# Tuning a minibinder against the sporulation protein YqfC

The target, YqfC from Paenibacillus: MSRIARKLRQWSVNWFDLPQDMITDMPRLVMTGNRKLVVENHQGILHFSDQHMRLALAAGQLEVYGTDLTIRAIYTEEICIEGVINDIKYHGTGGTS

The starting 63-residue minibinder: PRRYDLRKISEEELAEVLKEAENGILIIDLQENTIIVIPESEATEDPSEYRSENGFRLTIELQ

Backbone model:
Amino acid sequence: MSRIARKLRQWSVNWFDLPQDMITDMPRLVMTGNRKLVVENHQGILHFSDQHMRLALAAGQLEVYGTDLTIRAIYTEEICIEGVINDIKYHGTGGTS
Amino acid sequence: PRRYDLRKISEEELAEVLKEAENGILIIDLQENTIIVIPESEATEDPSEYRSENGFRLTIELQ
Repeated sequence: MSRIARKLRQWSVNWFDLPQDMITDMPRLVMTGNRKLVVENHQGILHFSDQHMRLALAAGQLEVYGTDLTIRAIYTEEICIEGVINDIKYHGTGGTS
Repeated sequence: PRRYDLRKISEEELAEVLKEAENGILIIDLQENTIIVIPESEATEDPSEYRSENGFRLTIELQ
């Protein structure tokens, strides 16, 4: 469980007071301001440049547009991107096929 | 913190979220299909070092 998820539980007890025994490997995006993006549980980098990034997700794809984009860290289950982020587009599969 | 259903959020609600997230923290939880915004006044980290003069756009396309 990330430190951010624990923080949210402390602030919003009623809606975060759920058991965690049904955790799946779905992605989570954490945006801090407009210069830092952390993507947890991504499925790989499809494209990356200093102006555009595309990530595969279990439920679609994520595109990020900006300037001076850099990958600060890559871990087994998360990627941290910094730069000036101008646009985030999520192409999900939560509707119809 | 405020939360929104990713699948049902209106353009007006999204604009409010982005305005608040500009100086705060935005979380998109694809497991719960939830958008969570933490405004600067409630953030325990100082997001100001990750702020610029312009905000950002978020586009959500579901199929």

The site lay mainly along two stretches of the target, M26 to K36 and I85 to G92. The binder's second strand paired through its backbone with target L29 and M31, and its fourth strand ran alongside target N86 to G92. Binder loops added L30 against target M26, P27 and Y90, and Y50 and F56 around the turn carrying target N34.

All structures and outcomes here were computed, not measured. Each round mutated the best design so far, called the template.

## 1. Q63N

Of the template and the Q63N variant, neither was predicted to be the better binder. The binder's C-terminal glutamine had made a backbone hydrogen bond with target G95, and the shorter asparagine bonded to the backbone of target G92 and G94 instead. This end probably had several equivalent ways to settle. Q63 stayed.

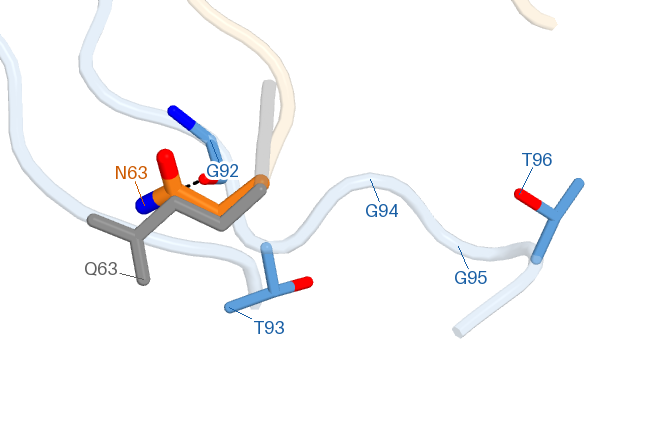
Q63N beside target G92 to T96, with the old side chain gray, the new one orange and target residues blue. The close-ups each come from a single predicted structure, whose polar contacts are dashed; a bond that most other predictions lack is treated as absent in the text.

## 2. R3V/Y50V

Introducing R3V/Y50V sharply lowered the predicted affinity. Binder R3, in the first strand, had no lasting target contact, whereas Y50 had rested against target T32, R35 and K36 and made backbone bonds with N34 and R35. The variant could not be placed reliably. Loss of the broad aromatic surface seemed the likelier cause, and both mutations were dropped.

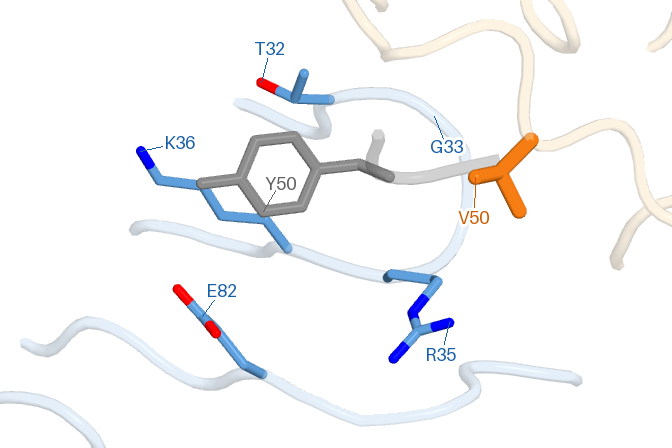
Y50V laid onto the template's pose, near target T32, R35, K36 and E82.

## 3. R3V/L58V

The R3V/L58V form was expected to grip the target about as tightly as the template, which was retained. Binder position 3 still made no steady contact. In the fourth strand, L58 had packed against target I88; the shorter valine only grazed D87 and I88, and binder F56 also lost I88. That R3V was tolerated here pointed further toward Y50V as the trouble in round 2.

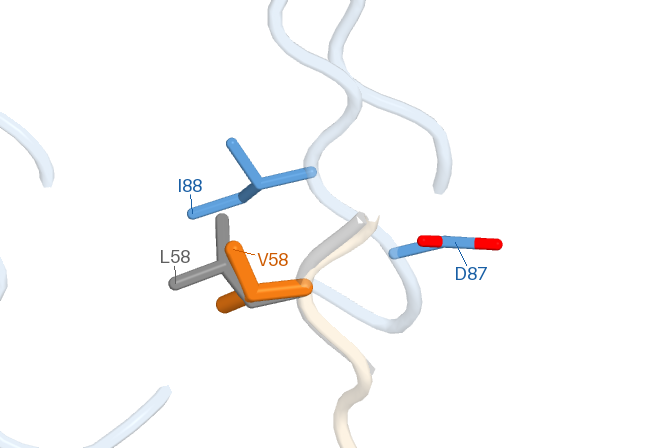
L58V next to target D87 and I88.

## 4. F56I

Between the template and the F56I variant, the better predicted binder was the template. From its loop, F56 had touched target M31, N34, N86 and I88, bridging both stretches of the site. No dependable pose emerged for the variant, but a smaller, branched isoleucine plausibly could not span that gap as the flat ring did.

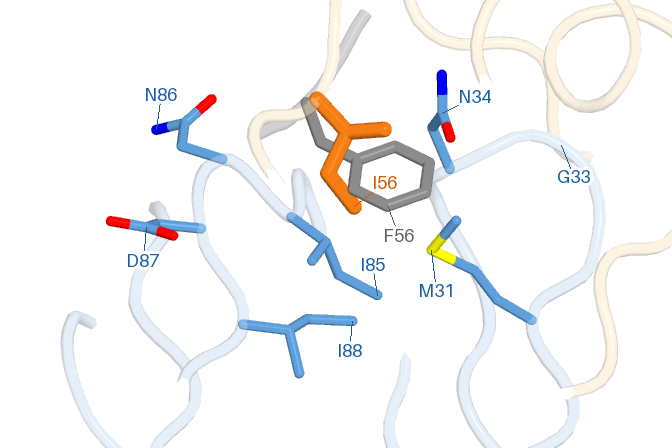
F56I among target M31, N34, N86 and I88.

## 5. Y50N/Q63N

Putting Y50N/Q63N into the binder reduced its computed affinity and left its placement uncertain, so the pair was discarded. Q63N alone had been neutral, which cast suspicion on position 50. Neither a small hydrophobe nor a small polar residue appeared to replace the tyrosine's packing against target T32, R35 and K36.

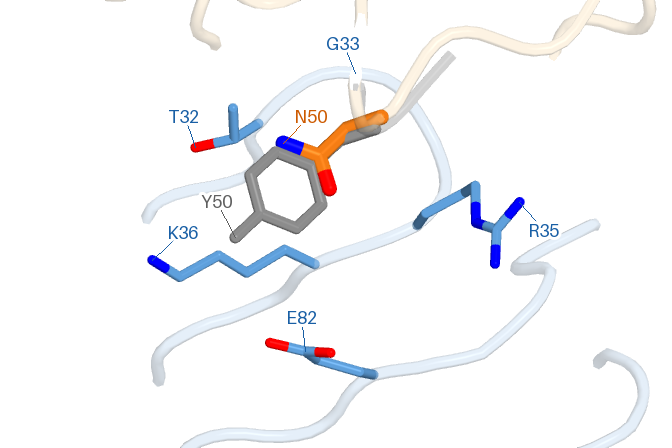
Y50N superimposed on the template's pose, with target T32, R35, K36 and E82.

## 6. L26I

The L26I form was predicted to hold the target less tightly, and L26 stayed. This second-strand leucine had both paired with the backbone of target M31 and packed against that residue. Isoleucine is equally hydrophobic but branches closer to the backbone, so shape may have mattered, although the variant gave no trustworthy pose to inspect.

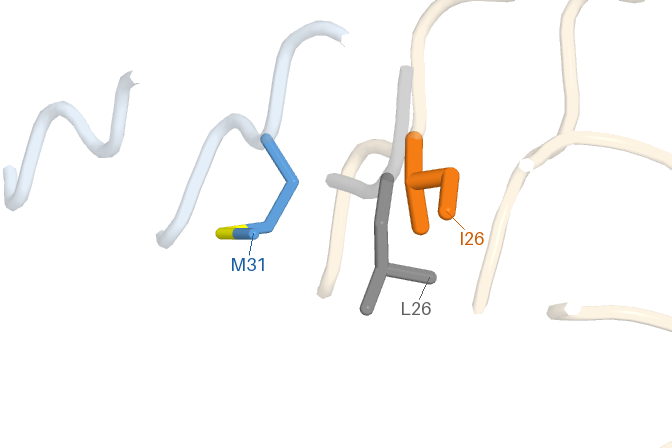
L26I beside target M31.

## 7. R51D

Of the template and the R51D variant, the template was modelled as the stronger binder and was kept. Binder R51, in a loop, had only brushed target N34 and R35, and the variant's position was unresolved, so the contacts explained little. Reversing the charge might have disturbed the loop that presents Y50 and F56.

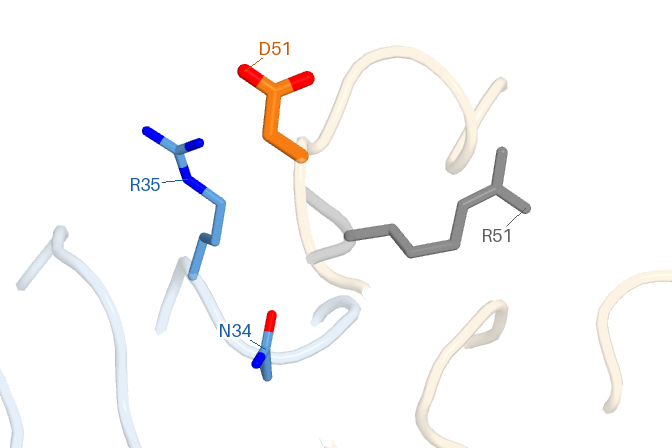
R51D laid onto the template's pose, near target N34 and R35.

## 8. L30F/N54S

Introducing L30F/N54S raised the predicted affinity, and this variant became the template. Binder F30 kept the leucine's backbone bond with target P27 and its packing against P27 and Y90, while exchanging M26 for target L29 and L57. In another binder loop, S54 and S52 both lost backbone hydrogen bonds to target N34. The larger ring may have filled the hydrophobic patch better, but neither mutation was tested alone.

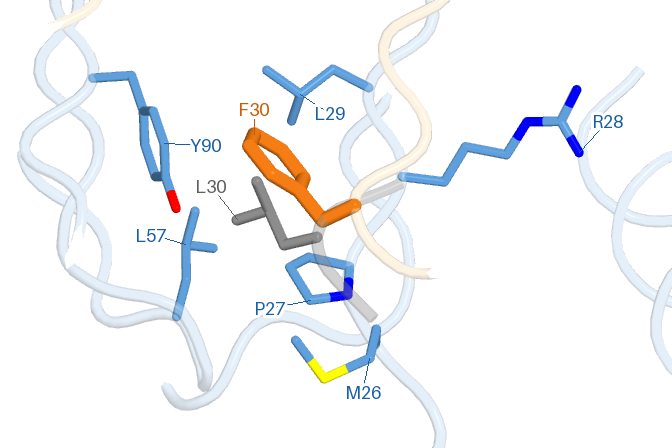
L30F among target M26, P27, L29, L57 and Y90.

## 9. R57I

The R57I form had a weaker predicted grip and was set aside. In the fourth strand, R57 had made backbone bonds with target N86 and I88 and lain against D87. With isoleucine the pose shifted, and of these only the N86 bond survived. Binder F56 also lost target I88, though D29 gained packing with target R28 and S52 regained its backbone bond to N34. A long, positive side chain probably suited the acidic D87 better.

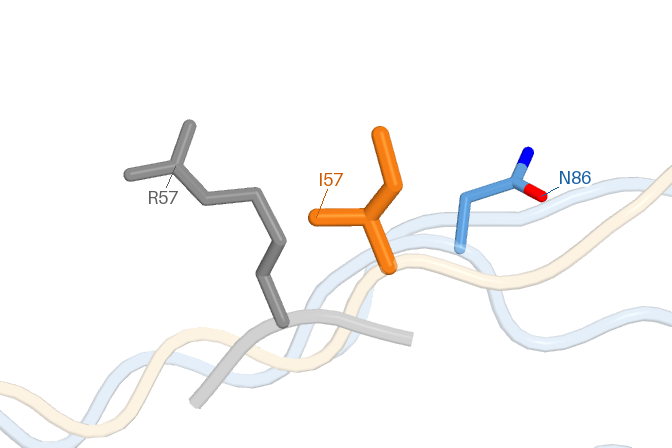
R57I near target N86, with the old binder laid onto the new pose.

## 10. R51N/G55A

Between the template and the R51N/G55A variant, the template remained the better predicted binder by far. Both loop residues had made only glancing contacts, R51 with target N34 and R35, and G55 with N34 and I85. The variant had no reliable pose. Glycine permits backbone angles that alanine disfavors, so loop strain was possible, but replacing R51 had also been costly before.

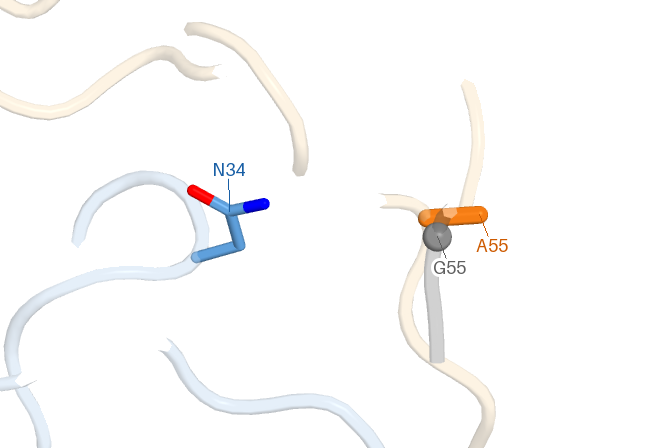
G55A beside target N34.

## 11. L26M/I27D

Bringing L26M/I27D into the second strand lowered the modelled affinity, and neither was kept. Binder M26 preserved the backbone bond with target M31. I27 had packed against target R28 and V30; aspartate still touched V30 but formed a salt bridge with R28, while binder D29 lost its own. Binder I25 picked up target T32. Hydrophobic packing may have been spent merely to move a charge pair, though the methionine could also have contributed.

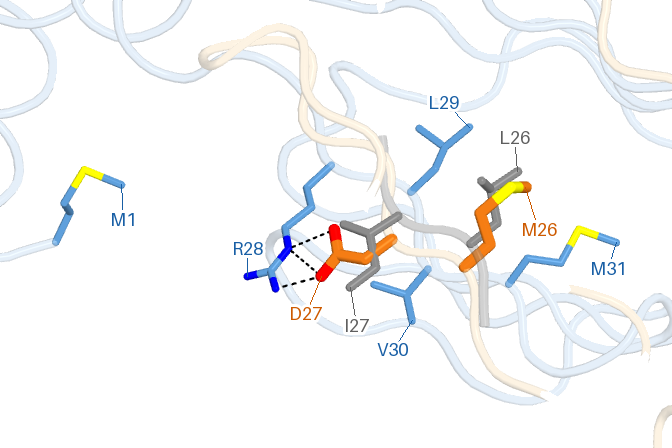
I27D and L26M with target R28, L29, V30 and M31.

## 12. R51D/L58K

The R51D/L58K form was predicted to grip far less tightly, had no credible pose and was dropped. R51D, at the fringe near target N34 and R35, had already hurt an earlier template. The larger loss here suggested an added penalty for putting a charged lysine where binder L58 had met the hydrophobic target I88.

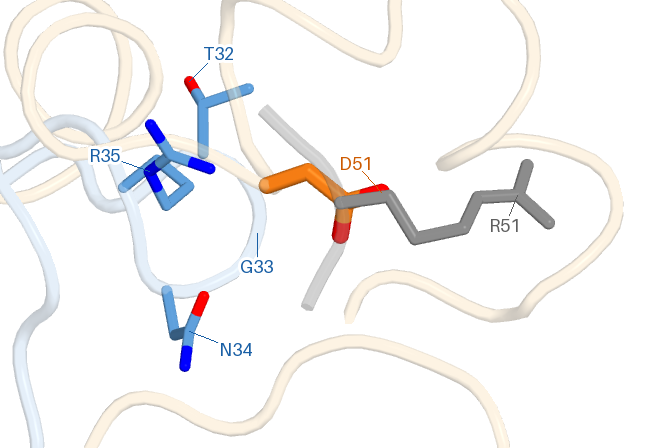
R51D overlaid on the template's pose, with target T32 to R35.

## 13. P47L

Of the template and the P47L variant, the better predicted binder was the variant, which took over as template. Proline and leucine alike only skimmed target T32, so direct contact did not explain the gain. Elsewhere, binder F30 gained target M26, and D29 lost its salt bridge with target R28. Removing the proline's constraint may have let its loop settle differently.

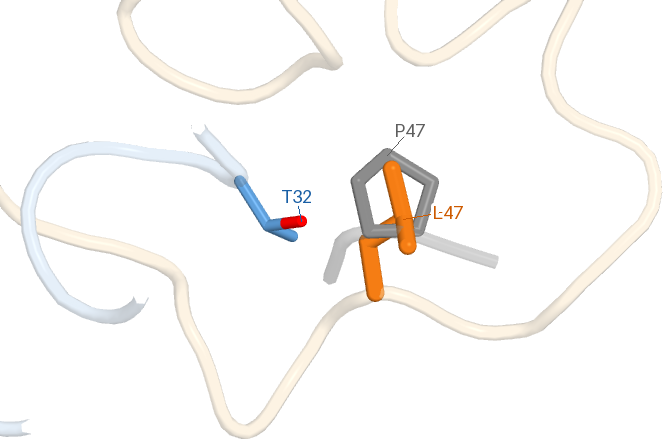
P47L near target T32.

## 14. Q63N

Introducing Q63N into this template left the expected affinity about the same. The glutamine's backbone bond, now with target G92, gave way to faint contacts with G92, T93 and G94. That terminal bond apparently contributed little, and the template was unchanged.

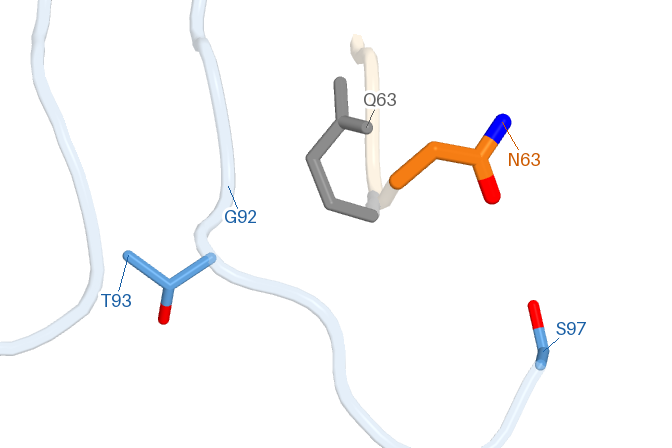
Q63N with target G92, T93 and S97.

## 15. F30L/E61T

The F30L/E61T form was computed to hold about as tightly and was not adopted. Binder L30 kept target P27, L29 and Y90 but lost M26. In the fourth strand, T61 kept the backbone bonds with target Y90 and G92 but lost the glutamate's hydrogen bond to H91. Binder I25 and T44 gained target W11 and S12 respectively, and the D29 salt bridge returned. Unless these changes offset one another, leucine served well enough, a caution against crediting round 8 to the ring alone.

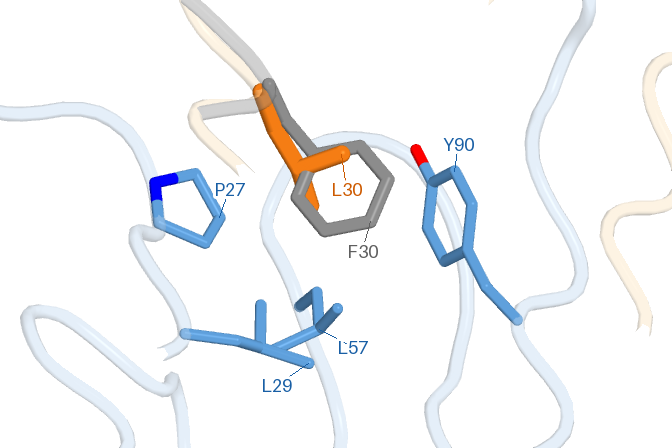
F30L with target P27, L29, L57 and Y90, the old binder laid onto the new pose.

## 16. E22K

Between the template and the E22K variant, the prediction favored the variant, and it was carried forward. In the binder's first helix, both side chains scarcely reached target G33 and N34, and binder F30 lost target M26. The contacts did not account for the improvement; the charge reversal might have acted at longer range or within the binder.

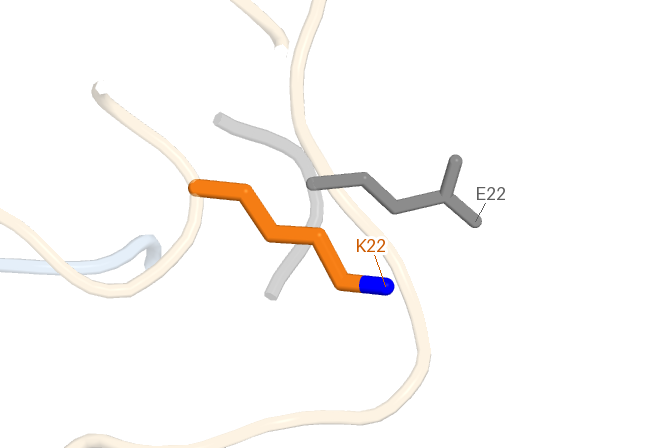
E22K, with no target residue close enough to be drawn.

## 17. Q63N

Adding Q63N once more kept the predicted affinity about level, so Q63 remained. Light contacts with target G92, T93 and T96 became equally light ones with T93, G94 and G95, and binder F30 regained target M26. The two amides again seemed interchangeable.

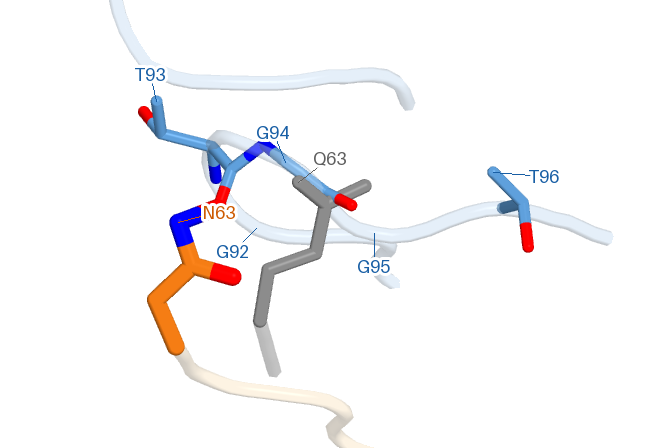
Q63N alongside target G92 to T96.

## The resulting design

The best design carried E22K/L30F/P47L/N54S. Its interface was modelled with confidence, and it was predicted to bind far better than the start.

Its sequence: PRRYDLRKISEEELAEVLKEAKNGILIIDFQENTIIVIPESEATEDLSEYRSESGFRLTIELQ

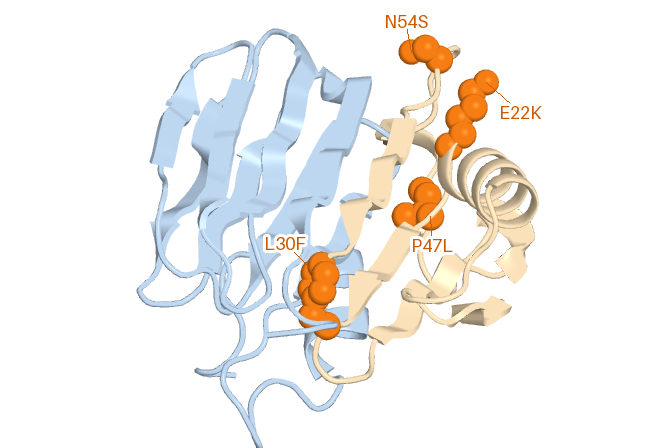
The whole final complex, with the target pale blue, the binder pale orange and the side chains that differ from the start as orange spheres.

## What YqfC wants from a binder

The predictions favored backbone pairing along both stretches of the site: binder G24, L26, I28 and F30 with target G33, M31, L29 and P27, and binder R57, T59 and E61 with target N86, I88, Y90 and G92.

On that framework, they favored aromatic rings at binder 50, against target T32 and R35, and at 56, between target M31 and I88. They preferred leucine to isoleucine at 26, and arginine to isoleucine at 57, where the final model showed a salt bridge with target D87. A sizeable hydrophobe at 30 suited target P27, L29 and Y90, and nonpolar residues seemed best at 27 and 58, although that evidence came from paired mutations. Leucine at 47 and lysine at 22 each helped with hardly any direct contact, while serine at 54 was never tested alone and position 63 accepted either amide.

The predictions argued against shrinking Y50 or F56 and against replacing R51, despite its slight contact. Less certainly, they also disfavored giving G55 a side chain or placing a charge at binder 27 or 58.